# Shaping a minibinder against a MarR-type protein

The starting design is an 84-residue minibinder that lays its first two helices against an HTH marR-type domain-containing protein from Micrococcales.

Target sequence: MSEIQSAPPAAAIAEADVPWLSDDEQRAWRAYLRGSRALEVILDAELQAVGVSLAEYELLSMLSEAPCLTMRMSKLADQTVQSRSRVTHTATRLQRRGWVERHPAPDDGRGIQLHLTDDGLAAVRFAARVHATGVQEHLIRQMDPALFRSLGDAMDKVRTHLLGEQPANYNP

Starting design: LRSYETVFRMFQAFLNTLERIKRENLRVEKRRMLRIKRFFLETADEMIRKIPDGKKGNKLKRKIRKVIKKIKKVFRKIFGDDDD

Structure prediction before any mutation:
Amino acid sequence: MSEIQSAPPAAAIAEADVPWLSDDEQRAWRAYLRGSRALEVILDAELQAVGVSLAEYELLSMLSEAPCLTMRMSKLADQTVQSRSRVTHTATRLQRRGWVERHPAPDDGRGIQLHLTDDGLAAVRFAARVHATGVQEHLIRQMDPALFRSLGDAMDKVRTHLLGEQPANYNP
Amino acid sequence: LRSYETVFRMFQAFLNTLERIKRENLRVEKRRMLRIKRFFLETADEMIRKIPDGKKGNKLKRKIRKVIKKIKKVFRKIFGDDDD
Repeated sequence: MSEIQSAPPAAAIAEADVPWLSDDEQRAWRAYLRGSRALEVILDAELQAVGVSLAEYELLSMLSEAPCLTMRMSKLADQTVQSRSRVTHTATRLQRRGWVERHPAPDDGRGIQLHLTDDGLAAVRFAARVHATGVQEHLIRQMDPALFRSLGDAMDKVRTHLLGEQPANYNP
Repeated sequence: LRSYETVFRMFQAFLNTLERIKRENLRVEKRRMLRIKRFFLETADEMIRKIPDGKKGNKLKRKIRKVIKKIKKVFRKIFGDDDD
């Protein structure tokens, strides 16, 4: 169990300064942790049933909404909150499938853009039907609409604290 | 035609998933798999209507019909009879 709320065993170090979670805080934290992990596992499993990983779908979906179906690799990493190496690894898998292409950025000879191919667009359009239905079934319909909006507001606060203001793609 | 073949490969991915579920006796929720199956059935009907006639097109239509038949068969073996 990954714990940040338990006192360390037999340690005299900094225990008085540790802001341990209350019982209610620990309950909510564990619910969030387990719920979000279970959701991710199920959504990935449903996409994998149709031949797409959640990581792949995330990049394809963003490209499908980008102008000219094209986006810089660095921007993809920023917007998915993933390392450049993880985004590069996923992009390589997508390129091998013929779903994206790499191109030099037109205004920067060192930058790399990903472009969504016709094959990739067809794949993501089909996968989007599966994914949207899964998000509705496993998350949105499990609560009142007001509660779901409050969840979004709460996560926006966390994102803003960790990443700063991010208005460039504020269309959830 | 090429985009249709990409989607057809996703049909085969789903069939492979179902065959693995059956082979390994994995426990999965029927409602979840049924929704995915329904999407493929609807997509197959649409593709068969829209794929142009011709040597390549007619071959792809036959492949789609065949894979749907297999999906229905394996689905039934996993979850029992259903009126599809």

On binder helix 1, R2 and T6 make polar contacts with target D119, while T6, V7 and M10 cover a nonpolar patch formed by target V50, W99, A123 and F126. Binder F14 and T17 meet target A49. On helix 2, binder R32 and R35 form salt bridges with target E46, binder F39 lies across target R129, V130 and T133, and binder F40 rests against target V50 and F126.

All structures and binding changes here are computational predictions, unconfirmed by measurement. Each design makes one replacement in the reference, meaning the best design so far.

## 1. F39->R

What happens when the binder's helix 2 gains a charge through F39->R?

The design ranks worse, so the reference stays. Phenylalanine covers target R129, V130 and T133, whereas arginine offers only a hydrogen bond to T133. The lost packing probably matters, and a positive charge beside target R129 may add to the cost.

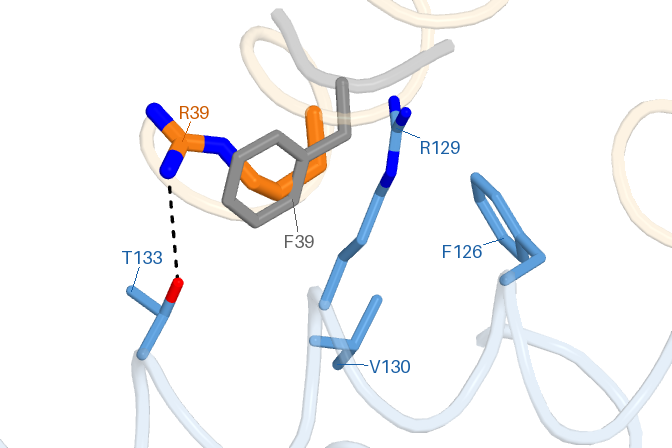
Binder F39->R, with the old side chain in gray, the new one in orange, and target F126, R129, V130 and T133 in blue. Here and below, any dashes link polar atoms that lie close in one sampled model; the text counts only contacts that most of the models share.

## 2. T6->L

How does the binder fare with T6->L on helix 1?

It is far less likely to bind, by the model, and the replacement is dropped. Threonine fits against target W99 and A123 and hydrogen-bonds to D119. Leucine is larger and has no hydroxyl. Either difference could matter, but this design cannot be placed reliably on the target, so its contacts are unknown.

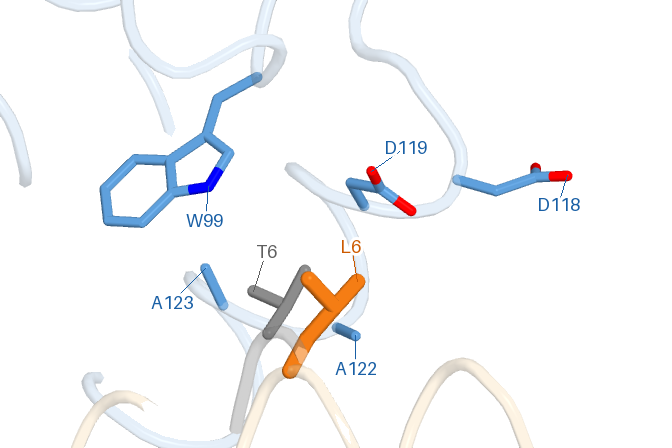
Binder T6->L beside target W99, D119 and A123.

## 3. A13->V

What does A13->V do at the edge of the binder's interface?

The ranking hardly moves, and alanine stays. It only grazes target A49, V50 and G51, while valine settles against V50 and G51. There seems to be room for a small branched side chain, though filling it brings no predicted advantage.

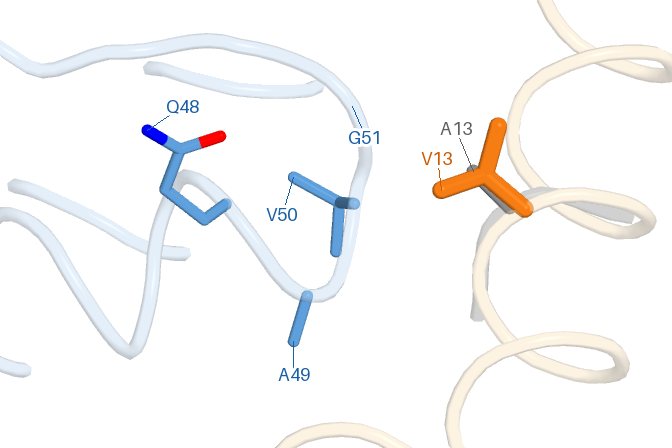
Binder A13->V near target A49, V50 and G51.

## 4. E42->I

Does it matter if the binder trades an acid for a nonpolar residue with E42->I?

Predicted binding is about the same, and the reference is kept. Glutamate and isoleucine both merely brush target R129, which suggests that this helix 2 position is too peripheral for the difference to count.

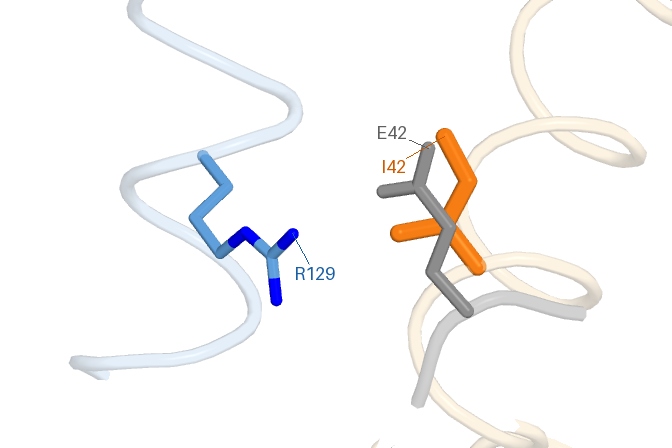
Binder E42->I next to target R129.

## 5. T6->H

What follows from putting a polar ring on the binder with T6->H?

This replacement is expected to reduce affinity sharply and is discarded. Threonine's fit against target W99, A123 and D119 gives way to an uncertain placement of the binder. Histidine can form hydrogen bonds, yet like leucine it ranks far worse, so threonine's compact shape may be what the site needs.

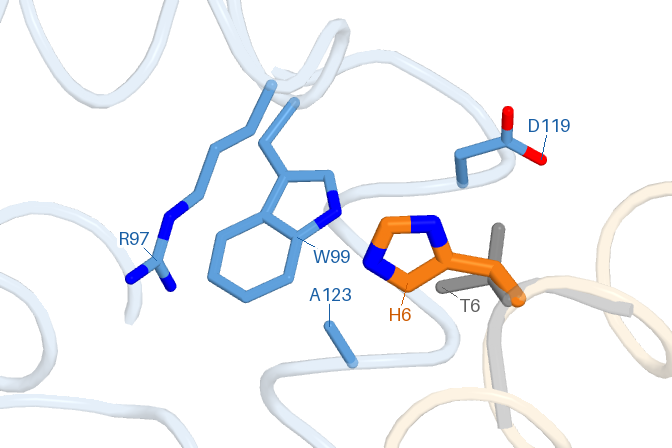
Binder T6->H among target R97, W99, D119 and A123.

## 6. R2->I

How does R2->I, near the binder's N terminus, affect the design?

It ranks about level with the reference and is not adopted. Arginine's salt bridge to target D119 disappears, and isoleucine finds no lasting partner. Binder S3 now touches and hydrogen-bonds to D119, which may make up for the loss.

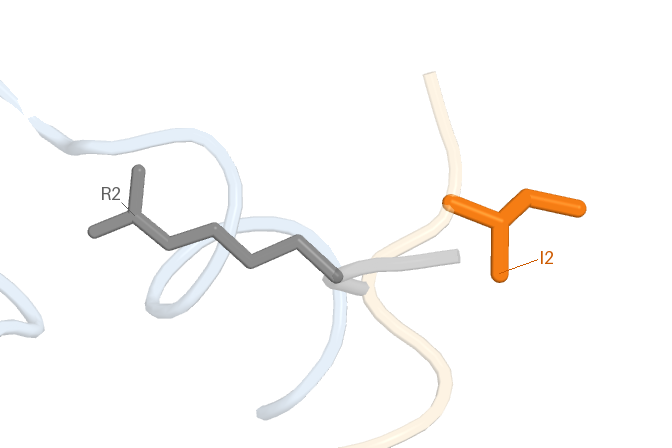
Binder R2->I, with the old binder laid onto the new pose and no target residue close enough to draw.

## 7. F14->M

What is the effect of exchanging a binder ring for a flexible chain through F14->M?

The replacement is predicted to weaken binding, so F14 remains. Phenylalanine leans on target A49, and their backbones share a hydrogen bond. The methionine design yields no dependable arrangement to inspect. Methionine has the same backbone groups, so the ring may help hold this stretch in position.

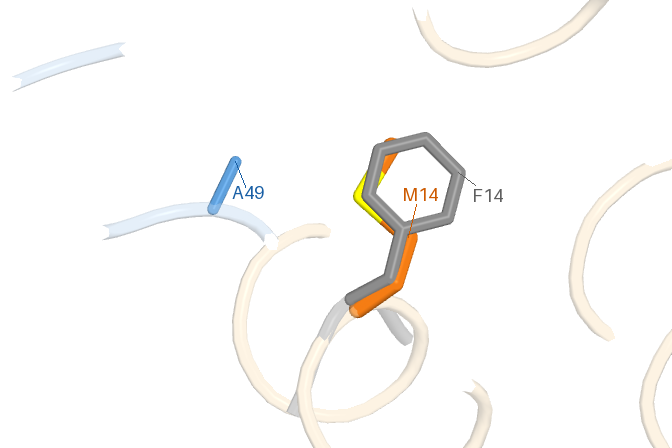
Binder F14->M beside target A49.

## 8. F39->Y

What comes of adding a hydroxyl to the binder with F39->Y?

Expected affinity is essentially unchanged, and the reference stands. Tyrosine keeps phenylalanine's contact with target R129 and V130, trades T133 for F126, and hydrogen-bonds to the F126 backbone. Meanwhile binder T43 loses its hydrogen bond to target R129, so gains and losses may cancel.

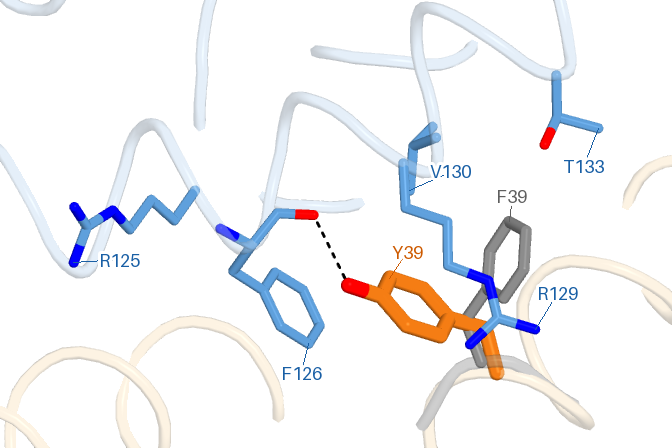
Binder F39->Y with target F126, R129, V130 and T133.

## 9. M10->R

How does the interface respond to M10->R on binder helix 1?

The design ranks far worse, and methionine is retained. It lies among target V50, A123 and F126, all nonpolar. No trustworthy pose emerges with arginine, but burying a charge in that patch without a partner is a likely cause.

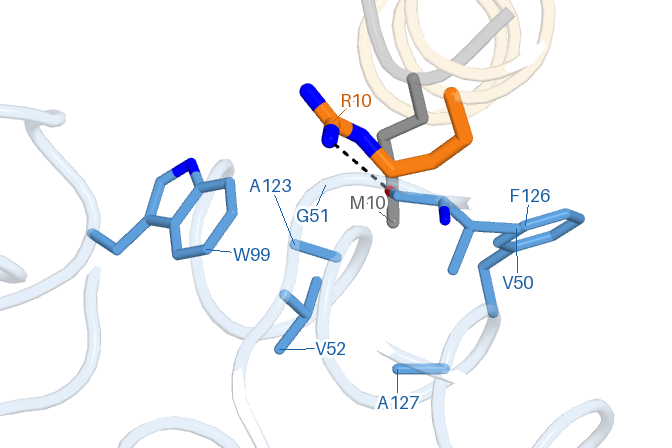
Binder M10->R amid target V50, W99, A123 and F126.

## 10. R2->S

What does a short polar side chain do in the binder replacement R2->S?

It is predicted to strengthen binding, and this design becomes the reference. Serine hydrogen-bonds to target D119 in place of the salt bridge. Binder S3 also gains hydrogen bonds to target D119 and the backbone of D118.

Binder T6 gives up its hydrogen bond to target D119, and binder I36 its contact with target E46. Since isoleucine at position 2 makes little difference, the benefit probably comes from serine's short-range hydrogen bonding rather than simply from removing arginine.

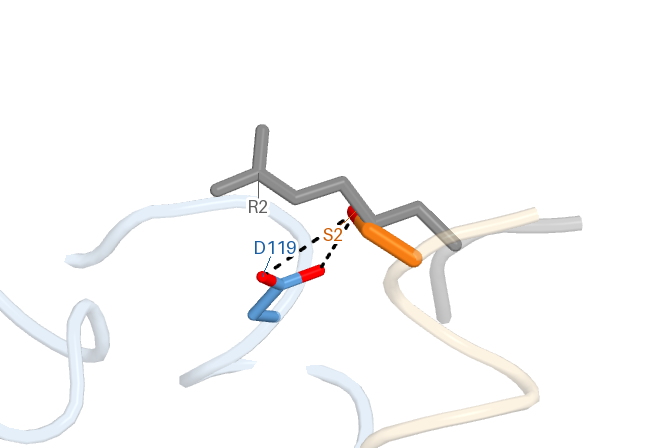
Binder R2->S next to target D119.

## 11. A13->L

Where does A13->L leave the binder?

The model makes it much less likely to bind, so the replacement is set aside. In the current reference, alanine sits against target V50. With leucine the binder has no well-defined placement. Valine is tolerated here in the starting design, which suggests that leucine exceeds the space beside the target's V50 and G51.

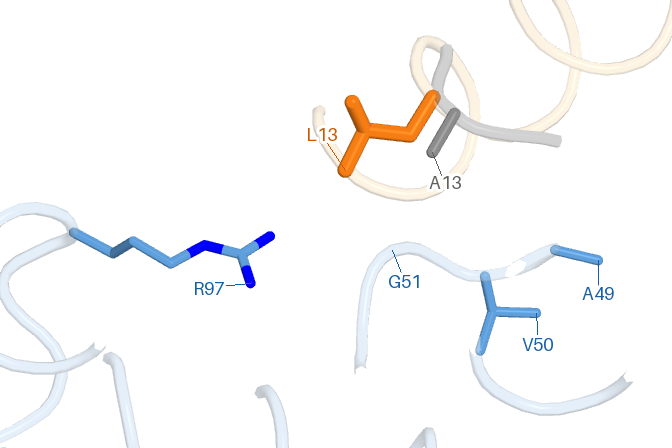
Binder A13->L near target A49, V50, G51 and R97.

## 12. F39->I

How does a branched aliphatic side chain compare with the binder's ring in F39->I?

Isoleucine is expected to enhance affinity and joins S2 in the new reference. It meets the same target residues as phenylalanine now does: F126, R129, V130 and T133.

The differences lie elsewhere. Binder V7 gains contact with target F126, and binder T17 and R35 hydrogen-bond to the target's A49 backbone and T133, respectively. Binder S3 loses a hydrogen bond to target D119, and binder M10 parts from target V50. The smaller side chain may let both helices settle more favorably.

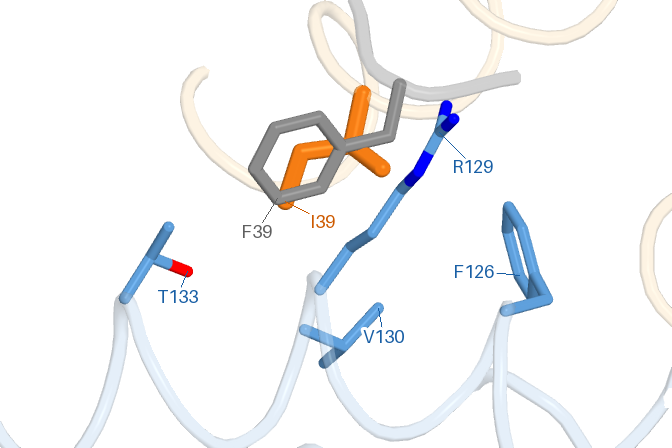
Binder F39->I against target F126, R129, V130 and T133.

## 13. F40->V

What happens when the neighboring binder residue shrinks through F40->V?

The design ranks far better and takes over as the reference. Phenylalanine presses on target V50 and F126, whereas valine scarcely reaches F126. Helix 1 takes up those surfaces, with binder F11 meeting target F126 and binder F14 meeting target V50, although binder I39 loses touch with F126.

A plausible reading is that the bulky ring holds helix 1 away from the target. A residue can make sensible contacts of its own and still obstruct a better overall fit.

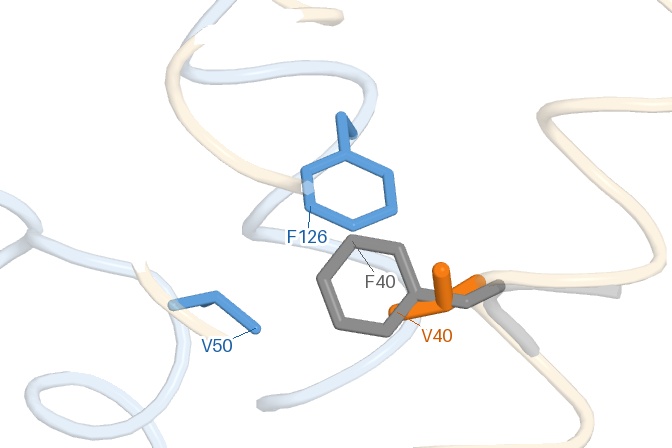
Binder F40->V beside target V50 and F126.

## 14. S3->P

How does the start of binder helix 1 take the replacement S3->P?

Predicted binding barely shifts, and serine stays. Its hydrogen bonds to target D118 and D119 give way to proline resting against D118. Binder V40 gains contact with target F126, while binder R31 loses a salt bridge to target E137. Proline is often tolerated in a helix's first turn, which may explain the even result.

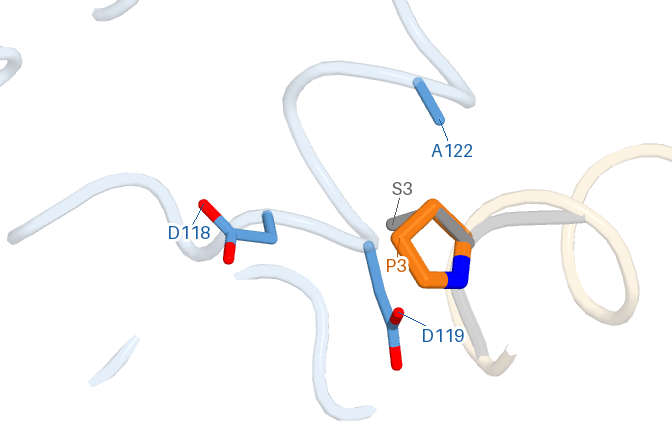
Binder S3->P near target D118, D119 and A122.

## 15. I36->L

Does moving a side-chain branch matter in binder I36->L?

The two designs rank alike, so the reference holds. Both isomers lie against target E46. Binder M10 and R35 gain contact with target V50 and E137, respectively, while binder R31 loses its salt bridge to E137. Either shape seems to serve.

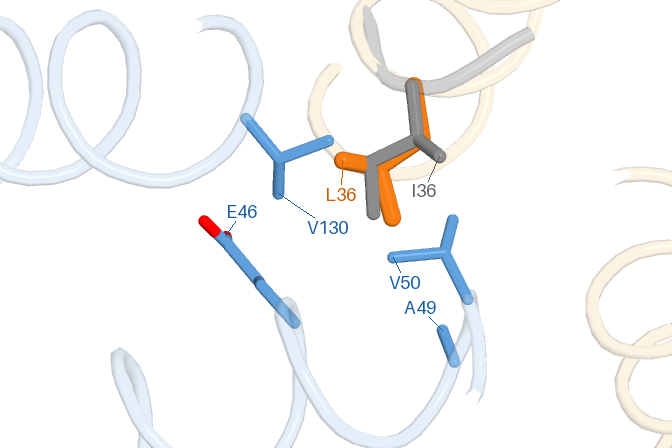
Binder I36->L with target E46, A49, V50 and V130.

## 16. K56->E

What does the charge reversal K56->E do on binder helix 3?

It leaves expected affinity about where it is and is not carried forward. Neither side chain keeps any contact with the target, which probably explains the indifference. Binder S3 regains a hydrogen bond to target D119, with no evident benefit.

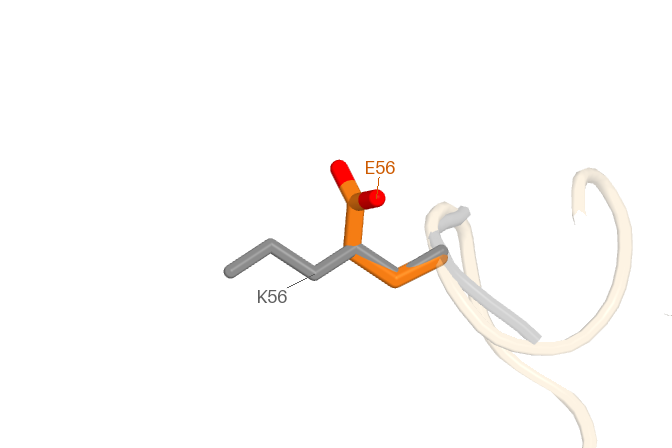
Binder K56->E, with no target residue near enough to draw.

## 17. I39->W

How does the binder rank with the large ring introduced by I39->W?

It roughly ties with the reference, which keeps isoleucine. Tryptophan covers the same target residues, R129, V130 and T133, and adds hydrogen bonds to T133 and the R129 backbone. Binder R35 and I36 gain contacts with target V130, and binder S3 with target D119, but binder T6 loses target A123. The contacts do not explain why these additions bring no advantage.

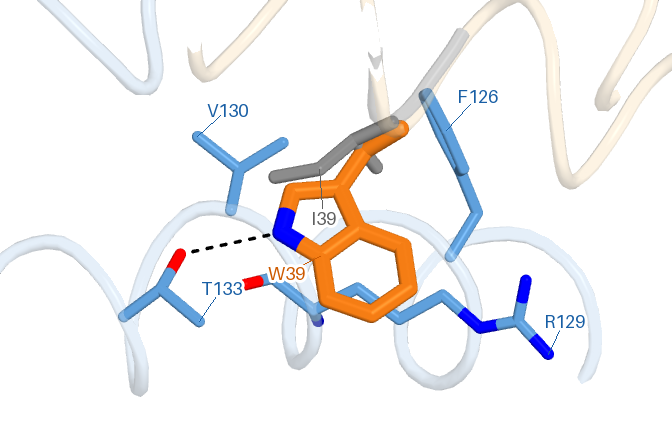
Binder I39->W against target F126, R129, V130 and T133.

## 18. R32->Y

What results from exchanging a binder charge for an aromatic ring with R32->Y?

The design is about as likely to bind, by the model, and arginine is kept. Tyrosine preserves contact with target I42 and H138 and adds E137, but cannot form the salt bridge to target E46. Binder R31 also loses its bridge to target E137, while binder I36 reaches target V130. Added packing may offset the lost charge pairs.

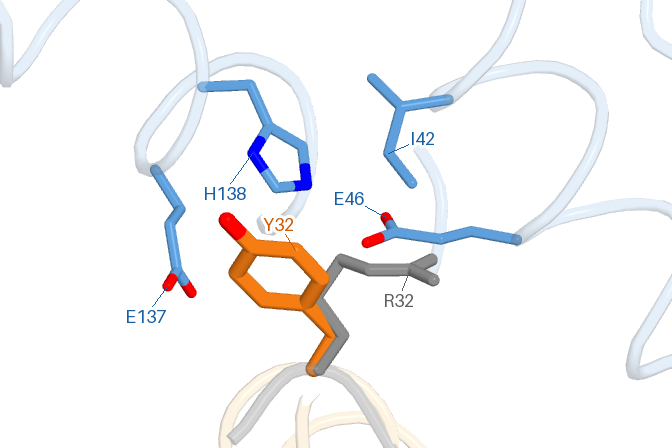
Binder R32->Y among target I42, E46, E137 and H138.

## The best design and what the target wants

The best design is number 13, which carries R2->S, F39->I and F40->V. It ranks far better than the start, and its interface is predicted with confidence.

Final design: LSSYETVFRMFQAFLNTLERIKRENLRVEKRRMLRIKRIVLETADEMIRKIPDGKKGNKLKRKIRKVIKKIKKVFRKIFGDDDD

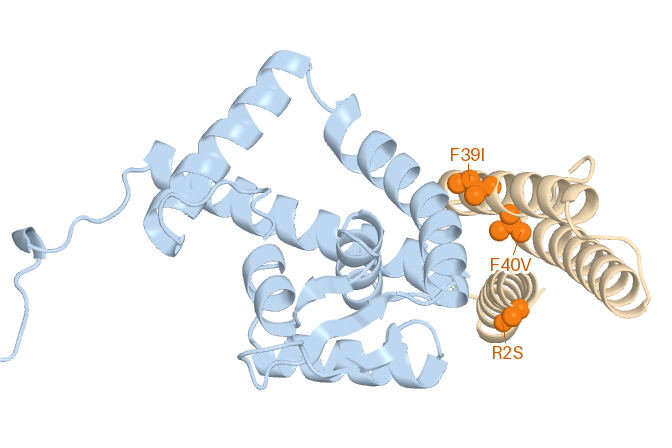
The whole final complex, with the target in pale blue, the binder in pale orange, and the side chains from R2->S, F39->I and F40->V as orange spheres.

On binder helix 1, the predictions favor a small polar residue at position 2, beside target D119. They favor compact T6 and nonpolar V7, M10 and F11 over the target's W99, A123 and F126 patch, with a small residue at 13 and phenylalanine at 14 by target A49 and V50.

On binder helix 2, they favor small, nonpolar valine at 40, apparently because it leaves room for helix 1. Position 39 suits an uncharged side chain that covers target R129 and V130: isoleucine ranks above phenylalanine, though tryptophan's tie with isoleucine shows that small size is not required. At the polar rim, binder R32 and R35 pair with target E46, binder R31 with target E137, and the binder's own E46 with target R129. The bridges from R31 and R32 appear dispensable.

The predictions disfavor arginine at binder positions 10 and 39, leucine or histidine at 6, leucine at 13 and methionine at 14. Above all, they favor helices that fit the target together, since extra contacts at a single position often leave the ranking unchanged.